# Side-chain replacements in a minibinder for a DUF4197 protein

The starting design was a 65-residue helical minibinder that had no reliably predicted way of sitting on its target, a bacterial DUF4197 domain-containing protein. All structures and binding effects described here were inferred by computation, not measured.

Target sequence, possibly one domain of the protein: MVVICTIGIPAANAGWTDYLGKLKDTVASPKTAASGNQLTSSEMITALKQALNKGTQFAVEKLGQKGGFLNNSQVRIPMPSSLSWVEKSLRSLGQNTLADEFTATMNRAAEQAVPEAAAIFGRAIQAMSVADAKAILSGSDDAATHYFRERTEAALSKKMRPIVTQATEKAGVTSAYKRMTASAGGLGSFLSNETTDIDGYVTAKTLDGLFLMVAEEEKKIRANPLARSTELMKKVFAAYSQ

Starting binder: MPKSREEPIEDIVLYAAGLFLAELAIVTGKEPYIELFEEALREMERRGMSEEAEEFRRRFRRARQ

Here is the predicted structure of the unmutated complex.
């Protein structure tokens, strides 16, 4: 494996300019596209699936490590704003460690839940139709991310929630919070629905962070195809980035 | 209008904190948390929430048996 960081390669590559010019001439002819599309479509789908598999696996691996959420400011799960009174009360009573444990527990739960996404993303990639692949290739910088979210969010939530629940039940501070909200009917109307279902909140933020990282990987592929690709992938993304 | 640095917490927030600290003291059984719980109860009593504080105290005692 070559760890050549091509991220710093200038965007004004002469090979890119020549290649895009040739593709514009080819795409402008409907008959030419029709006569060769099946073979080219098969190659494009294969290349897209390979790139998406690498990008989604990287996102899962990065976020699934200890600290993958807690120590990443882009995805770190904050205390819900409706829980600011819990944080304020604990800190005003000198219990900063307990307030930090609440936040750490939420982020650790996310880190533990994210590995469940690997198989679900794999199946979504295998199920991708020709029409879906073409829409992704010709779409916005986050078109693949939208495809994944629409196809996988419900299954991911269902798989992740039990893991989140177990993690928040094991930690004393989050367990006490859940016991409080379960016993406080009138107080529950004072608290938002997101606040009373902390496991739902963490699960949703886990998904937000996961799809943020998938979107970042998608953008990297589109912005610098040389860093991640075979020659086929360079042709595919260049042809559809216009 | 609340004070700037050490704003007094509203009665509803104090009630919620008291209940949370009761559950925390029950779940952990640790003296620093029990002391925080007792401090919250004393503040509730100072604010005229003595019936609520006694209910939380009974909850804690019942759970410790």
């Amino acid at each position: 494996m070559v760890v050549i960081c091509t991220i710093g390669i200038p965007a004004a590559n002469a090979g890119w300019t020549d290649y895009l010019g040739k593709l514009k001439d080819t795409v402008a002819s409907p008959k030419t596209a029709a006569s060769g599309n099946q073979l080219t479509s098969s190659e494009m789908i294969t290349a897209l699936k390979q790139a998406l598999n690498k990008g989604t696996q990287f996102a899962v691996e990065k976020l699934g490590q200890k600290g993958g959420f807690l120590n990443n400011s882009q995805v770190r799960i904050p205390m819900p704003s409706s829980l600011s009174w819990v944080e304020k009360s604990l800190r005003s009573l000198g219990q900063n460690t307990l307030a930090d444990e609440f936040t750490a527990t939420m982020n650790r739960a996310a880190e533990q839940a994210v590995p469940e996404a690997a198989a679900i993303f794999g199946r979504a990639i295998q199920a991708m139709s020709v029409a879906d692949a073409k829409a992704i290739l010709s779409g916005s910088d986050d078109a693949a991310t939208h495809y994944f979210r629409e196809r996988t969010e419900a299954a991911l939530s269902k798989k992740m929630r039990p893991i989140v629940t177990q993690a928040t039940e094991k930690a004393g501070v989050t367990s006490a919070y859940k016991r409080m909200t379960a016993s406080a009917g009138g107080l529950g109307s004072f608290l938002s629905n997101e606040t009373t279902d902390i496991d739902g909140y963490v699960t949703a933020k886990t998904l937000d962070g996961l799809f943020l990282m998938v979107a970042e990987e998608e953008k990297k592929i589109r912005a610098n195809p040389l860093a991640r690709s075979t020659e086929l992938m360079k042709k595919v993304f260049a042809a559809y980035s216009q | 209008m609340p004070k700037s640095r050490e704003e007094p917490i509203e009665d509803i927030v104090l009630y919620a904190a008291g209940l949370f600290l009761a559950e925390l003291a029950i779940v952990t059984g640790k003296e620093p948390y029990i002391e925080l719980f007792e401090e919250a109860l004393r503040e509730m009593e100072r604010r005229g929430m003595s019936e609520e504080a006694e209910e939380f105290r009974r909850r804690f005692r019942r759970a410790r048996q």

Each mutant was made from, and compared with, the best design up to that point, called the working design.

## I9->F/A17->L

The first mutant enlarged binder I9, in a loop, and A17, in the first helix. Neither had contacts that could be assigned. Applied together, the replacements were predicted to benefit binding, and both were carried forward.

The binder now had a defined position, with L17 against target S89 and L93, and F9 grazing target F190. The added hydrophobic bulk probably helped seat it, though neither replacement can be credited alone.

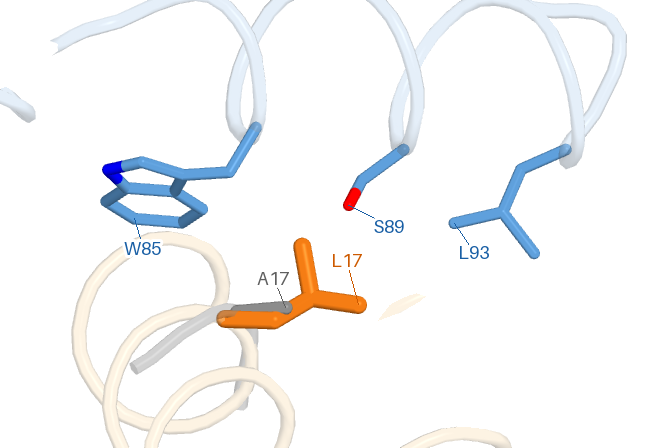
A17->L beside target W85, S89 and L93, with the old side chain gray, the new one orange and target residues blue. Dashes in these pictures mark polar contacts in a single prediction; the text goes by what most predictions agree on, which may be fewer bonds.

## F20->W/E23->K

Binder F20 nestled among target L90, V173, A176 and Y177. Binder E23 lay against target A176, R179 and M180, forming a salt bridge with the arginine. Swapping in tryptophan and lysine was expected to leave a far weaker binder, so the working design stood.

The mutant could not be placed reliably. The larger ring may have crowded its pocket, or the reversed charge may have repelled target R179.

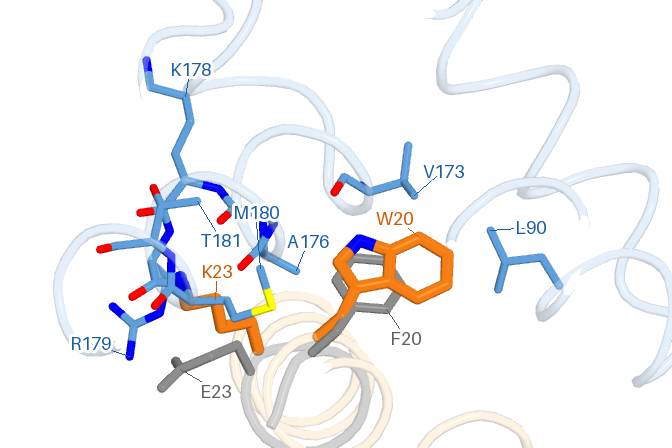
F20->W/E23->K laid onto the earlier pose, near target L90, V173, Y177 and R179.

## L17->V/L19->F

Binder L17 rested on target S89 and L93, and binder L19 on target M180. Edited to valine and phenylalanine, the design was predicted to bind much less strongly and was set aside.

No dependable pose emerged. Valine is shorter than leucine and less suited to helices, while phenylalanine is bulkier and stiffer, so either could have spoiled the fit.

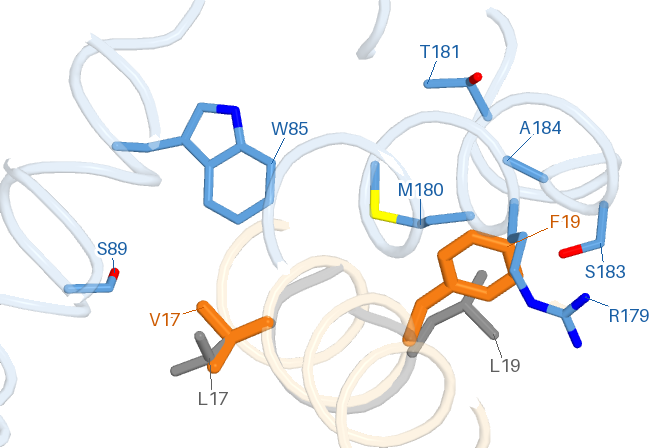
L17->V/L19->F overlaid on the earlier pose, with target W85, S89, M180 and S183.

## I26->K

Binder I26, in the first helix, only brushed target R179. Much weaker binding was computed with lysine there, and isoleucine stayed.

The binder's position became uncertain, which the loss of so light a contact hardly explains. A positive charge beside target R179 may have been unfavorable, or isoleucine may have supported the binder's own fold.

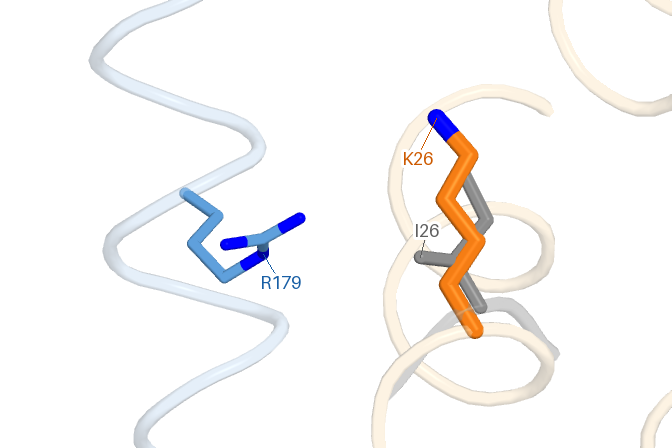
I26->K next to target R179.

## E23->F/R46->K

This mutant replaced binder E23, the salt-bridge partner of target R179, and binder R46, a second-helix residue with no lasting target contact. Its modelled interface was far worse than the working design's, and neither replacement was kept.

There was no trustworthy pose to inspect. Location makes position 23 the likelier cause, since a rigid, nonpolar ring displaced a flexible, charged side chain at the interface.

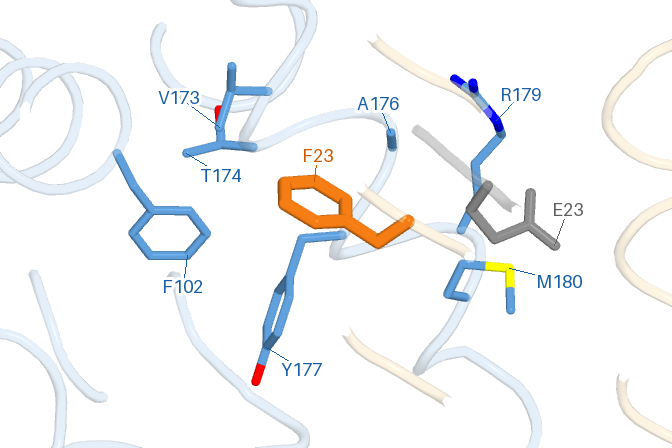
E23->F among target A176, Y177, R179 and M180.

## P8->K/E23->F

The same replacement of binder E23 came with lysine in place of P8, a loop residue without a regular target partner. The pair was predicted to be highly detrimental to binding and was dropped.

Again the binder found no clear position. Two such results with different companions pointed toward F23, without isolating it.

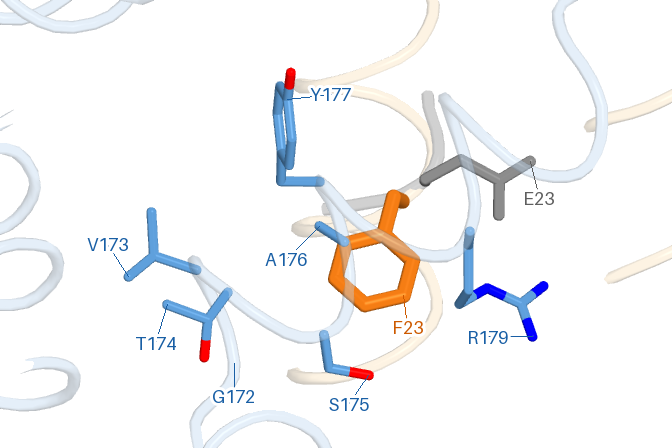
E23->F superimposed on the earlier pose, near target S175, A176 and R179.

## F56->Y

Binder F56, in the third helix, made no consistent contact with the target. Swapping in tyrosine was expected to make a stronger binder, and this became the working design.

Y56 only skimmed target L187, but binder F9 now settled against target S89, S92 and L93. The added hydroxyl may therefore have acted indirectly, by adjusting how the binder sat.

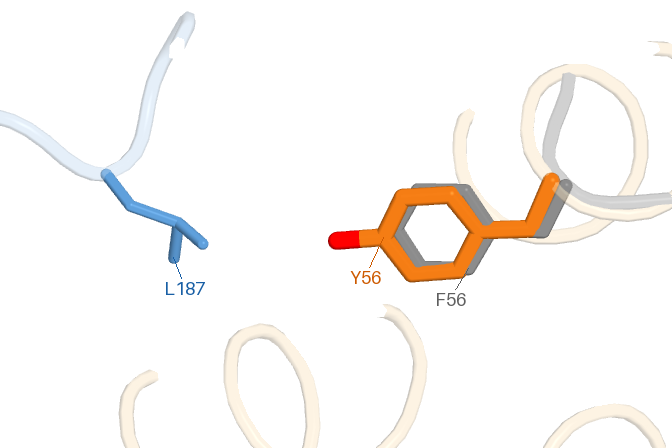
F56->Y beside target L187.

## F9->M/Y33->F

Binder F9 covered target S89, S92 and L93, while Y33, in the binder's second helix, met target L98. With methionine and phenylalanine in their places, the mutant was predicted to bind far less strongly and was not retained.

Its placement was unresolved. Losing a flat packing surface at position 9 or a hydroxyl at position 33 could each have contributed.

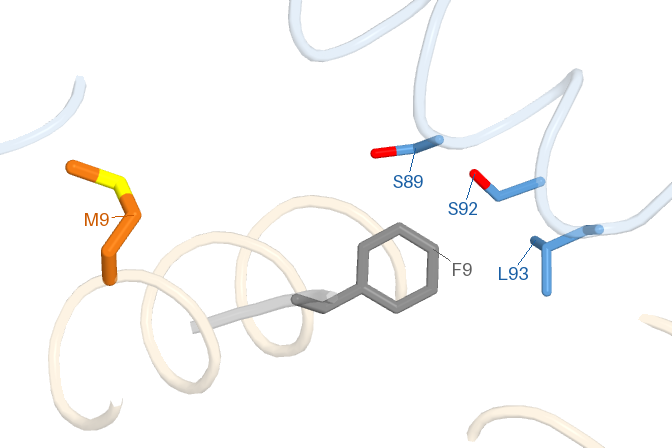
F9->M laid onto the earlier pose, with target S89, S92 and L93.

## L19->H

Binder L19 now touched both M180 and L187 of the target. Computed binding was far weaker with histidine, so leucine remained.

The complex had no well-defined arrangement. Histidine's compact, polar ring was probably a poor substitute for an aliphatic chain against these two greasy residues.

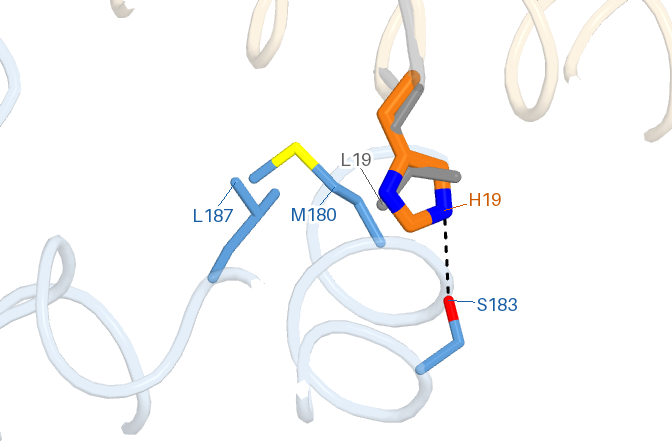
L19->H near target M180, S183 and L187.

## F20->W

Here tryptophan alone replaced binder F20, which was surrounded by target L90, V173, A176 and Y177. The predicted interface fell far below that of the working design, which kept F20.

This single replacement was enough to lose a reliable pose. Since both residues are aromatic, the pocket appeared to select for size and shape, with too little room for a double ring.

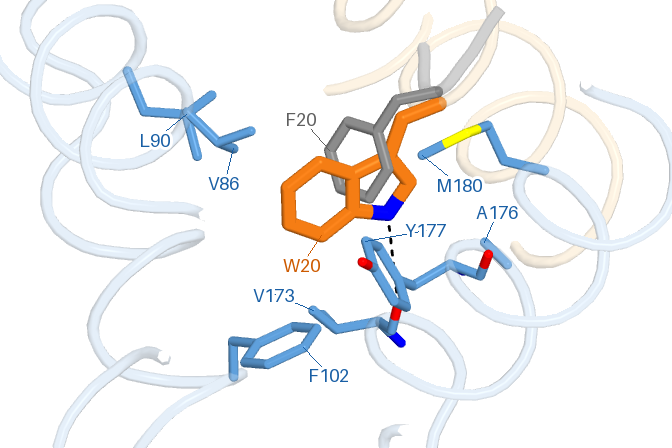
F20->W among target V86, L90, V173, A176 and Y177.

## E6->F/L19->R

Binder E6 lay in the opening loop without a steady partner, while binder L19 leaned on target M180 and L187. Phenylalanine and arginine at these positions were predicted to benefit binding, and both entered the working design.

F6 reached target L93. R19 preserved leucine's contacts and added a hydrogen bond to the backbone of target S183. Elsewhere, binder L17 gained target W85, and binder F9 lost target S92. Unlike histidine, arginine can plausibly lay a long hydrocarbon stem across this patch while its tip reaches a polar partner, although the gain could also have come from F6.

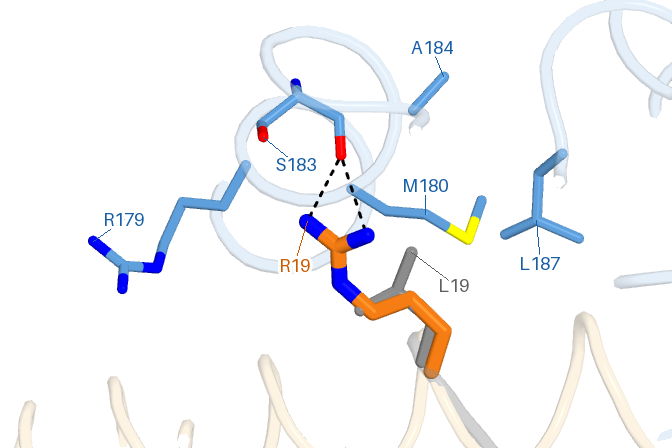
L19->R beside target M180, S183, A184 and L187.

## E23->F/L24->Y

Binder E23 still paired with target R179, and its neighbor L24 sat against target L98 and A176. Swapping in two aromatic residues was expected to leave a much weaker binder, and the working design was unchanged.

No convincing pose remained. Adjacent rings may have overfilled the space around target A176, and the result matched those of the other F23 mutants.

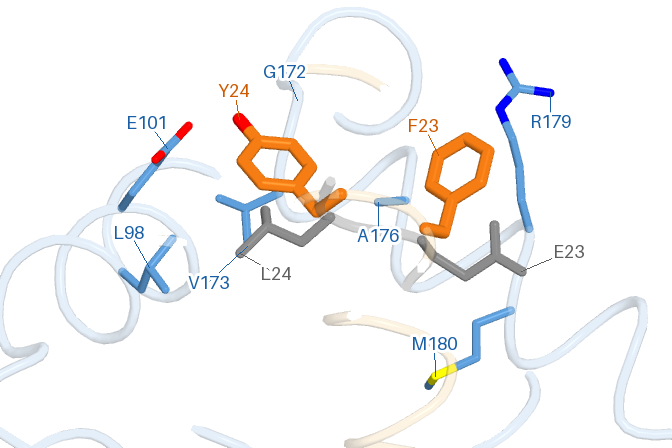
E23->F/L24->Y with target L98, E101, A176, R179 and M180.

## R19->L/E23->K

This mutant replaced two binder residues with polar links to the target: R19, bonded to the S183 backbone, and E23, paired with R179. So edited, the binder was predicted to bind about as strongly, and the working design stayed.

L19 still met target M180 and L187. K23 lost the salt bridge but kept glutamate's packing partners and formed its own hydrogen bond to target S183, while binder Y15 lost target G186. The new bond may have offset the losses. Neither R19 nor the salt bridge appeared indispensable in this setting.

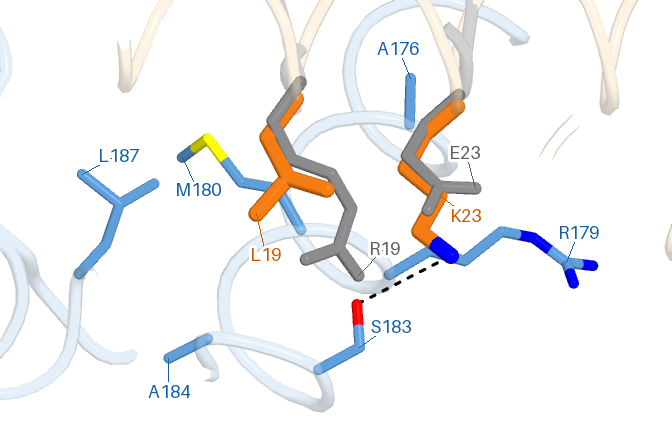
R19->L/E23->K near target R179, M180, S183 and L187.

## L24->I

Binder L24, lying against target L98 and A176, was exchanged for its isomer. Computed binding was essentially unaltered, and leucine was retained.

I24 touched the same two residues. Binder L17 picked up a contact with target L93, while binder V27 lost one with target R179. The site seemed to tolerate different branching when size and hydrophobicity were preserved.

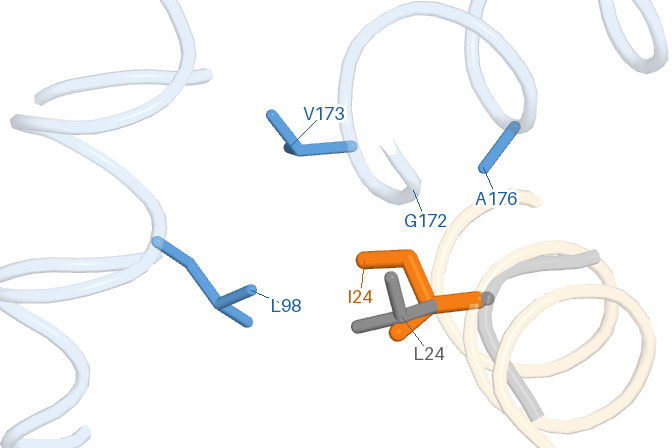
L24->I beside target L98, G172, V173 and A176.

## I12->A/F20->R

Binder I12 rested on target F190, and binder F20 filled the pocket lined by target V86, L90, V173, A176 and Y177. With alanine and arginine, the modelled interface was far poorer than the working design's, and the mutant was discarded.

It could not be positioned with confidence. Burying a charge in that hydrophobic pocket was probably costly, and shortening residue 12 may have removed further support.

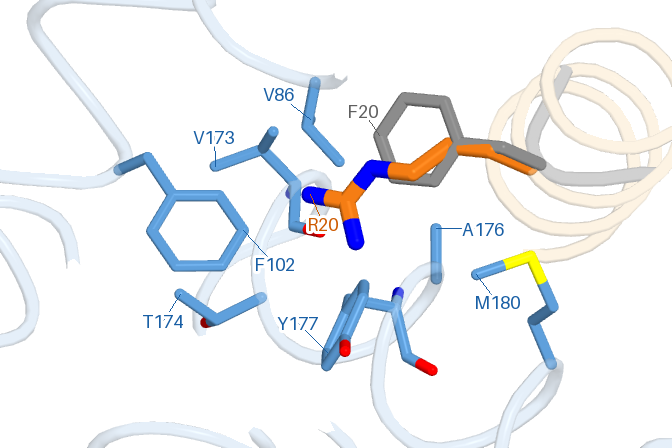
F20->R overlaid on the earlier pose, among target V86, V173, A176 and Y177.

## E23->R/L24->Y

Arginine replaced binder E23, the partner of target R179, and tyrosine replaced binder L24, which touched target L98 and A176. Together they were predicted to be strongly detrimental to binding, and neither was adopted.

This mutant did keep a defined pose. Y24 spread across target L98, G172, V173 and A176 and hydrogen-bonded to target E101. However, R23 lost target M180 and put its positive charge near target R179, which binder V27 no longer touched. Repulsion may have contributed, but K23 had been tolerated, so arginine's particular geometry or tyrosine's bulk probably mattered too.

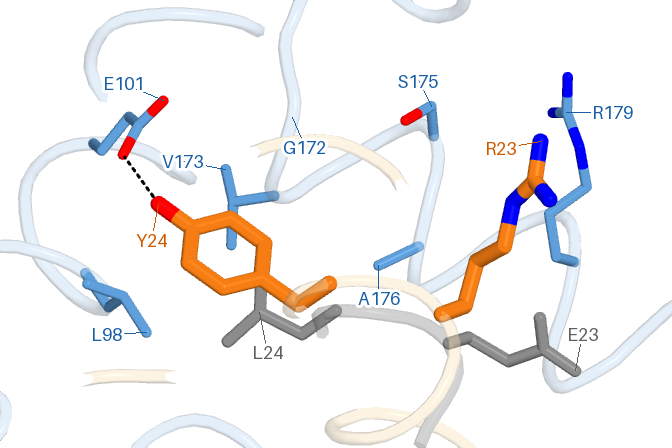
E23->R/L24->Y with target L98, E101, G172, A176 and R179.

## The resulting design

The best design overall carried E6->F/I9->F/A17->L/L19->R/F56->Y. It had a confidently modelled interface and was predicted to bind far better than the start.

Final binder: MPKSRFEPFEDIVLYALGRFLAELAIVTGKEPYIELFEEALREMERRGMSEEAEEYRRRFRRARQ

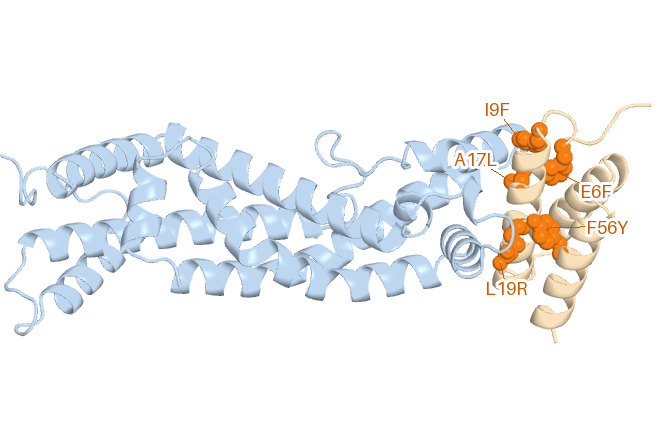
The whole final complex, with the target pale blue, the binder pale orange and side chains that differ from the start as orange spheres.

## What this target wants from a binder

The predictions favored a largely hydrophobic face on the binder's first helix, centered on F20 in the pocket of target V86, L90, V173, A176 and Y177. Medium-sized aliphatic residues flanked it: binder I12 on target F190, binder L17 on target W85 and S89, and leucine or isoleucine at binder position 24 on target L98 and A176. The best design also placed loop residues F6 and F9 against target L93, though neither was tested alone. Tyrosine was preferred to phenylalanine at binder position 56 despite little direct contact.

Around target M180, the predictions favored flexible side chains with hydrocarbon stems. Binder position 19 accepted leucine or arginine, and position 23 accepted glutamate or, alongside L19 and F6, lysine.

The clearest binder replacements to avoid were F20->W, L19->H and I26->K, each predicted to weaken binding greatly on its own. Phenylalanine at 23, tyrosine at 24 and arginine at 20 or 23 also looked unfavorable, though they were tested only in pairs.